A nanobody against a Sphingomonadales HIRAN domain-containing protein

The starting design is a 118-residue nanobody that meets its target, a HIRAN domain-containing protein from Sphingomonadales, with all three CDRs and a little framework. The structures and binding effects described here all come from computation, and none has been measured.

Target sequence, possibly one domain of the protein: MPRELSLAVVGAQYPNKRGPTRAFGIAMCRPGDPIELRPEPKNPADERAVAVFTADNIQIGYITAERAPYIGGIIKAGREVRTIFQAPTQWGAIVRCAFDGASPSLPARRPAAAPADFDDIDQTPPAGWDI

Starting nanobody: QVQLVESGGGLVRPGGSLRLSCAASGSISSFNYMGWYRQAPGKQRELVARIYSDGNTIYADSVKGRFTISRDNAKNAVYLQMNSLKPEDTAVYYCNAYRASRGQEMYWGQGTQVTVSS

Computed backbone of the complex, before any changes:
Amino acid sequence: MPRELSLAVVGAQYPNKRGPTRAFGIAMCRPGDPIELRPEPKNPADERAVAVFTADNIQIGYITAERAPYIGGIIKAGREVRTIFQAPTQWGAIVRCAFDGASPSLPARRPAAAPADFDDIDQTPPAGWDI
Amino acid sequence: QVQLVESGGGLVRPGGSLRLSCAASGSISSFNYMGWYRQAPGKQRELVARIYSDGNTIYADSVKGRFTISRDNAKNAVYLQMNSLKPEDTAVYYCNAYRASRGQEMYWGQGTQVTVSS
């Protein structure tokens, strides 16, 4: 199990049910800002979905479908996951996670190739999902 | 552990000014950011202003041009200068600080009431 990893956040183009937009939430973030991962076991589209929130309680998207079961399972098991904002992307953001009491650190900043596997699968709730 | 204590709230007429202060019990130089949030009755707490360790600032749209956040590392304090106050600025104002270097520590003050009324 890695000590740290970066995860893609997707679905920033979809609206939030209430409050500021996802794009606004992303624009307010700086690298290193705190991020909260919130599993959604009652999500009718995907019970393994993991929503992503800023410290200001603004949803900015979802973890990708490929990575959500992994990270959500760790959270459900009661293991500590500390998350920070890494960077904005075309479809959302990148966040950095550390596990089991470790503090996440930002990778070295350079003009690298675009991050792989971002925006592979949209985890945004279906249109019309509403409580 | 760092304690944050707000002061400077009160009752003011529309168009008036107030200066809020947030005193920290320890050094603020290691915080990634400090800021001000506010909460009006029946509403969610919202960001008002934030100042990062590099001096960059962020303001809510509703306060841009009227409010100015600043900090003084030597005094371990953060300030919010509030000008051209409006009734919609009425809220409890909370000081907040974030430090990532020790596992994402988030600190909150107890709040200070600001009331803008005729």

Numbering runs sequentially along each chain, with no antibody scheme. The binder gathers around a target loop carrying R30, G32, D33 and P34. From CDR1, Y33 lies against target D33 and P34. In CDR2, R50 forms salt bridges with target D33 and D56, Y52 rests on target R30 and D33 and hydrogen-bonds to the latter, D54 pairs with target R30, and I58 leans on the helical target residue M28. Framework Y37 hydrogen-bonds to target D56. CDR3 contributes Y98 at the same loop, then reaches toward a target strand and target S103 with G103 and Q104.

The first candidate makes two changes in the binder, N56→G and Y98→A. N56, in CDR2, only grazes target R30, while Y98 hydrogen-bonds to the backbone of target G32 and packs against D33 and P34. If this pair is tested, it is expected to come out far behind the starting design. No reliable pose emerges. Losing the tyrosine's ring and hydroxyl is a plausible cause, but the two changes cannot be separated here.

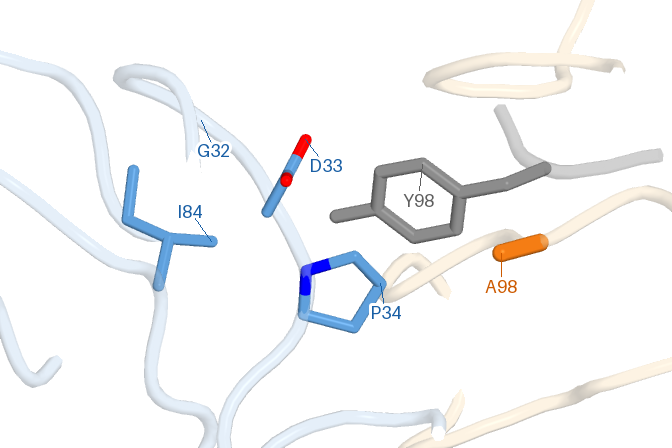
Y98→A beside target G32, D33, P34 and I84, with the old side chain in gray, the new one in orange and target residues in blue. Throughout, dashed lines are the polar contacts of just the one model drawn; the description keeps to bonds found in a majority of the models.

Next, Y98→M alone puts a flexible, nonpolar side chain in place of that same ring on the target's G32–P34 stretch. The model points to severely impaired binding, and again cannot place the binder with confidence. Replacing this tyrosine is therefore enough to do the damage, and hydrophobic bulk apparently cannot stand in for a flat ring with a hydrogen-bonding tip.

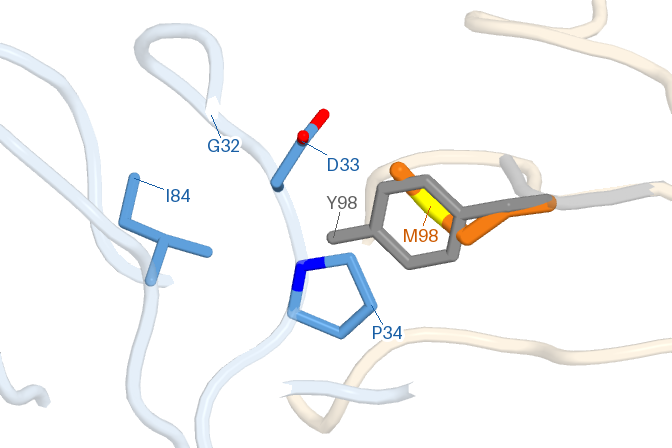
Y98→M, with the variant laid onto the earlier design's pose, near target G32, D33, P34 and I84.

With N56→E, the binder asparagine that brushes target R30 becomes longer and negatively charged. Predicted binding rises, and this becomes the working design. E56 forms a salt bridge with R30, so the likely gain is a marginal contact turned into a proper charge pair.

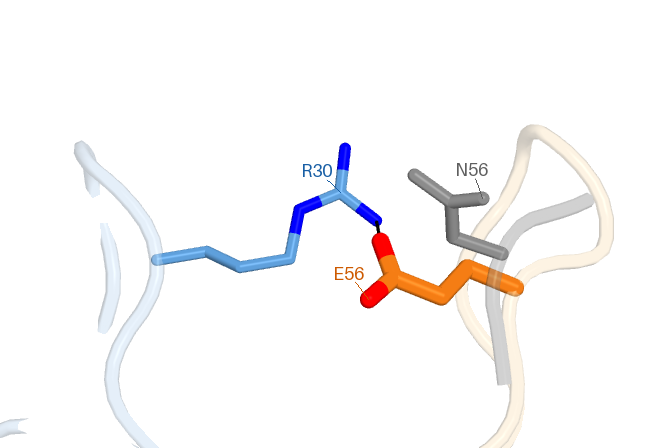
N56→E next to target R30.

Y33→R replaces the CDR1 tyrosine, which in the working design rests on target P34. Computed against that design, the outcome is strongly negative for binding, with no trustworthy pose. Arginine might look suited to the nearby target aspartates, but proline packs well against aromatic faces, and charge seems a poor exchange for that fit.

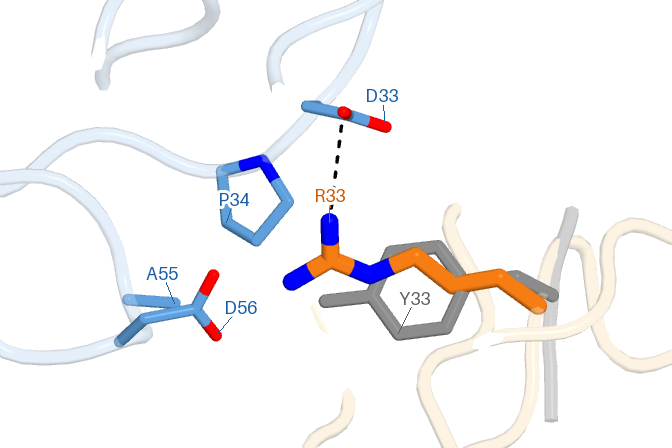
Y33→R among target D33, P34, A55 and D56.

In CDR3, G103→S adds a small side chain to a glycine whose backbone hydrogen-bonds to target S103. In a word, the prediction is worse. The serine keeps that bond, and binder R102 gains its own backbone bond to the same target residue, so the contacts do not explain the loss. Perhaps the loop needs a backbone shape that comes most easily to glycine.

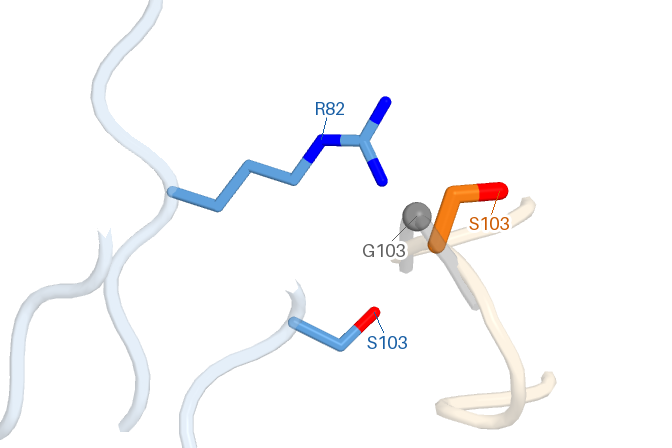
G103→S beside target R82 and S103.

E56→R reverses the charge of the binder residue paired with target R30. On evaluation, it hurts predicted binding badly and leaves no dependable pose. An arginine facing an arginine would replace attraction with repulsion, which fits the earlier benefit of glutamate. E56 stays.

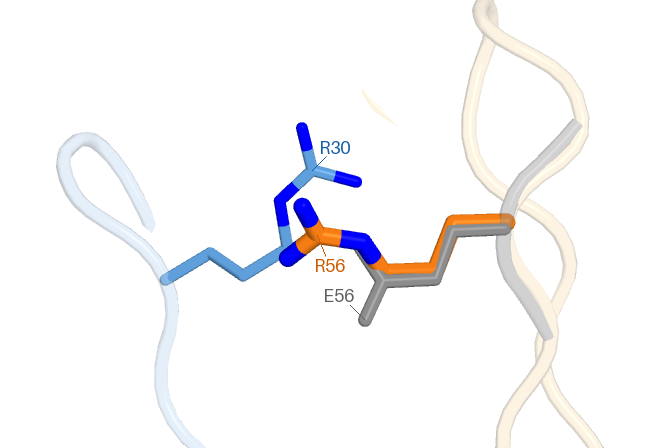
E56→R, with the variant laid onto the earlier design's pose, near target R30.

Y52→F removes only the hydroxyl from the CDR2 tyrosine that lies on target R30 and D33 and hydrogen-bonds to D33. Put to the test, it would be expected to trail the working design by a long way. The model finds no convincing placement. Since the ring survives, I read this as a need for the hydroxyl, probably to satisfy the carboxylate of D33.

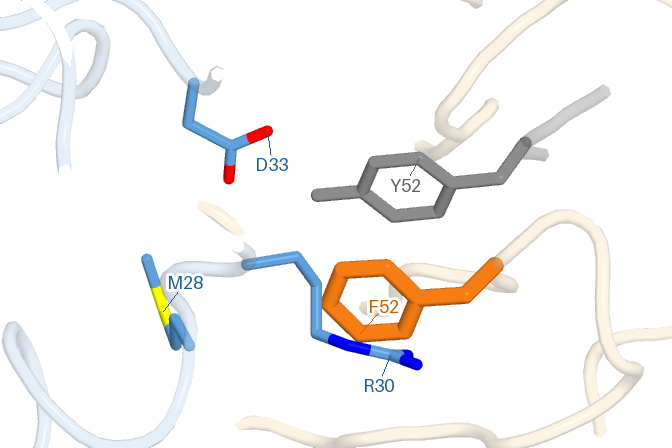
Y52→F with target M28, R30 and D33.

Q104→M alters a CDR3 glutamine that hydrogen-bonds to the backbone of target T83 and touches I84. The model reports improved binding, and the change joins E56 in the working design. Methionine gives up the hydrogen bond but settles against target P34, R82, I84 and P104. Prolines, isoleucine and the aliphatic stem of an arginine can make a largely nonpolar surface, which presumably suits a pliable, greasy side chain better than an amide. In this design the backbone of binder G103 bonds to target R82.

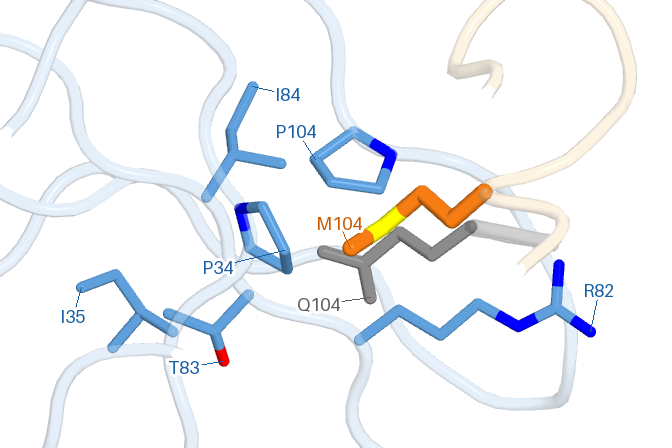
Q104→M among target P34, I35, R82, T83, I84 and P104.

Further along CDR3, M106→Y puts a ring where the binder's methionine just skims target P34. Modelled binding drops sharply. The tyrosine does pack on P34, but binder G103 loses its backbone bond to target R82. The bulkier residue may be nudging the loop out of position, at a cost the new contact cannot repay.

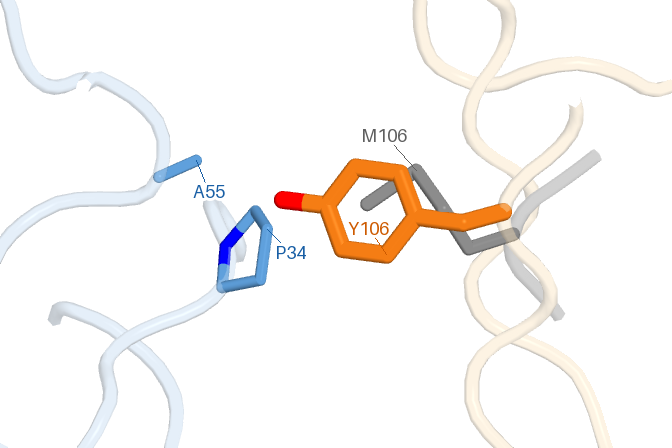
M106→Y near target P34 and A55.

Back in CDR1, Y33→H offers a smaller, more polar ring in place of the tyrosine on target P34. Relative to the working design, the computed effect on binding is heavily negative, and the pose becomes uncertain. Aromatic character alone seems insufficient, so the size of the tyrosine may matter too.

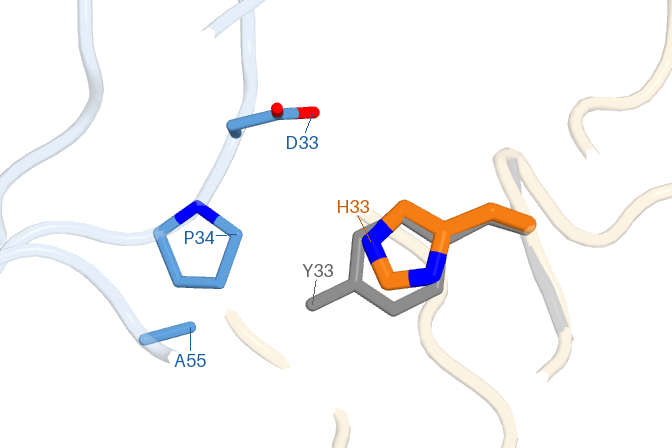
Y33→H, with the variant laid onto the earlier design's pose, near target D33, P34 and A55.

Y33→S keeps a hydroxyl at that binder position but removes the ring that covers target P34. Summed up briefly, the forecast is much worse, once more without a credible pose. Arginine, histidine and serine differ widely, yet all lack tyrosine's broad phenolic ring, and that is the simplest explanation for their shared result.

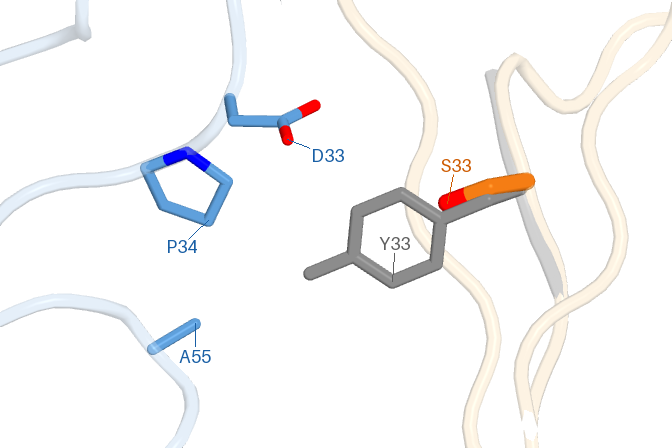
Y33→S, with the variant laid onto the earlier design's pose, near target D33, P34 and A55.

Another candidate combines T57→P with Y98→L. Binder T57, in CDR2, has no persistent contact with the target, while Y98 bonds to the backbone of target G32 and rests on P34. Evaluated together, they hurt predicted binding, and neither is kept. P57 stays clear of the target, L98 packs on target P34 and A55 without the G32 bond, and the whole binder shifts.

In the new pose, binder Y33 leaves target P34 and hydrogen-bonds to target D56, binder R50 bonds to the backbone of target M28, and binder A100 meets P34. The framework loses Q44's hydrogen bond to target N57 and L47's packing on target D56. This would fit Y98 holding the binder in register, although the proline may share the blame.

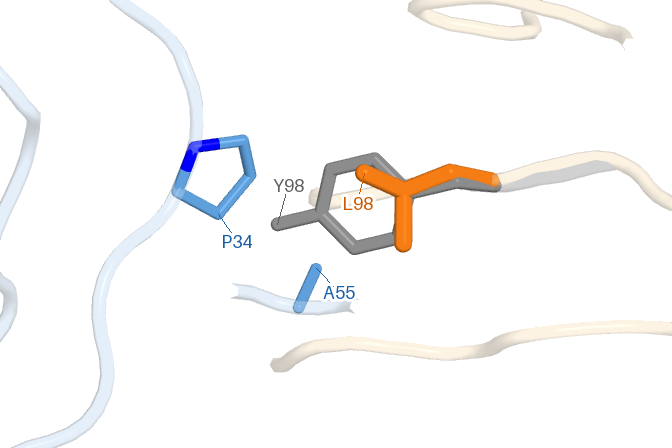
Y98→L, with the old binder laid onto the new pose, near target P34 and A55.

G103→D places an acid at the CDR3 glycine whose backbone now bonds to target R82. If tested, it should fall behind the working design, according to the prediction. D103 makes backbone bonds to target R82 and S103, and binder R102 also bonds to target S103, but no salt bridge with R82 appears. As with serine, extra hydrogen bonds accompany a poorer result, which hints again at a conformational preference for glycine.

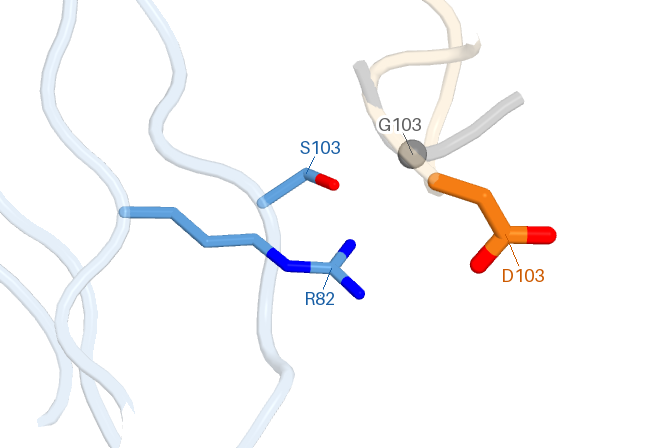
G103→D beside target R82 and S103.

D54→G and A100→L come as a pair. Binder D54 forms a salt bridge with target R30, while A100, in CDR3, makes no lasting contact. The model's verdict is improved binding, and both enter the working design. L100 packs on target I84, G54 has no steady partner, and binder G103 loses its backbone bond to target R82. Leucine plausibly extends the nonpolar contact beside binder M104, and E56 may make a second acid at R30 dispensable. Neither change is tried alone, so neither can take the credit.

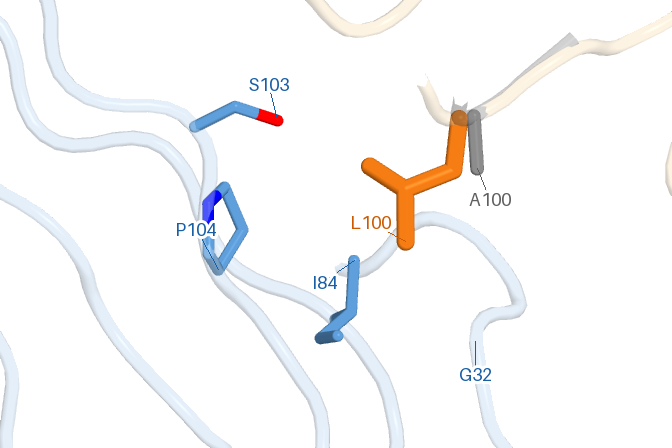
A100→L among target G32, I84, S103 and P104.

Y98→H substitutes a smaller polar ring for the binder tyrosine that packs on target G32 and P34 and bonds to the G32 backbone. With this change, predicted binding falls steeply and no pose can be trusted. Histidine can donate a hydrogen bond, but has a shorter reach. Taken with alanine, methionine and leucine, it suggests that this site wants both a full-sized ring and a hydroxyl at its far end.

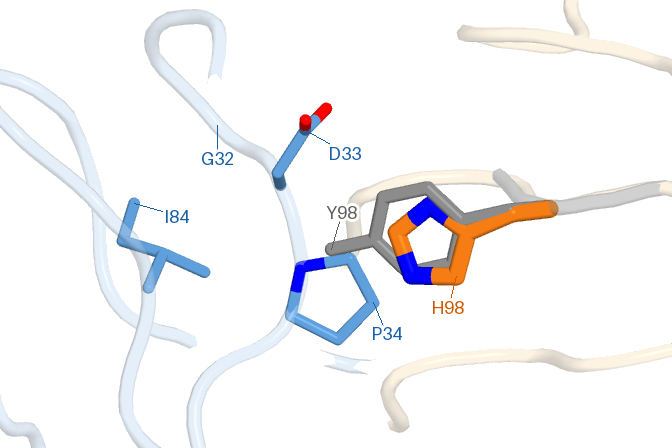
Y98→H, with the variant laid onto the earlier design's pose, near target G32, D33, P34 and I84.

The best design overall carries D54→G, N56→E, A100→L and Q104→M. It is predicted to bind far better than the start, with moderate confidence in the modelled interface.

Final nanobody: QVQLVESGGGLVRPGGSLRLSCAASGSISSFNYMGWYRQAPGKQRELVARIYSGGETIYADSVKGRFTISRDNAKNAVYLQMNSLKPEDTAVYYCNAYRLSRGMEMYWGQGTQVTVSS

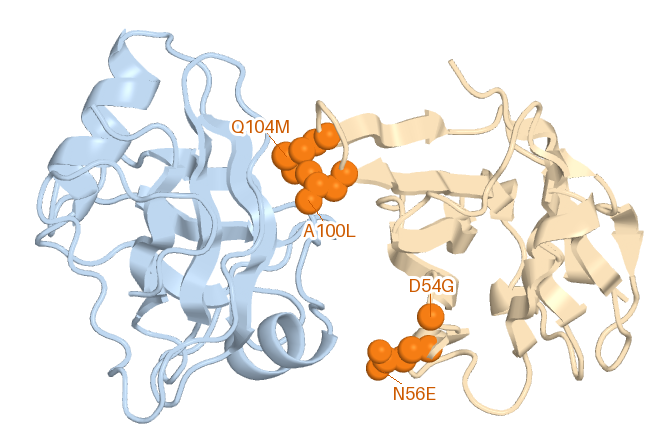
The whole final complex, with the target in pale blue, the binder in pale orange and side chains that differ from the start as orange spheres.

The predictions favor a binder that holds the target's R30–P34 loop with tyrosines: Y33 against D33 and P34, Y52 hydrogen-bonded to D33, and Y98 bonded to the G32 backbone. They favor an acid at binder position 56 facing target R30, and nonpolar side chains toward target I84 and the neighbouring prolines, clearly so for M104 and more tentatively for L100. Binder Y37, L47 and R50 around target D56, I58 on target M28, and the S101 backbone on target S103 complete the interface, though none is varied. The changes to avoid, on this computed evidence, are replacing any of the tyrosines on that loop, even conservatively, putting a positive charge opposite target R30, exchanging binder G103 for serine or aspartate, and setting a bulky ring at binder position 106.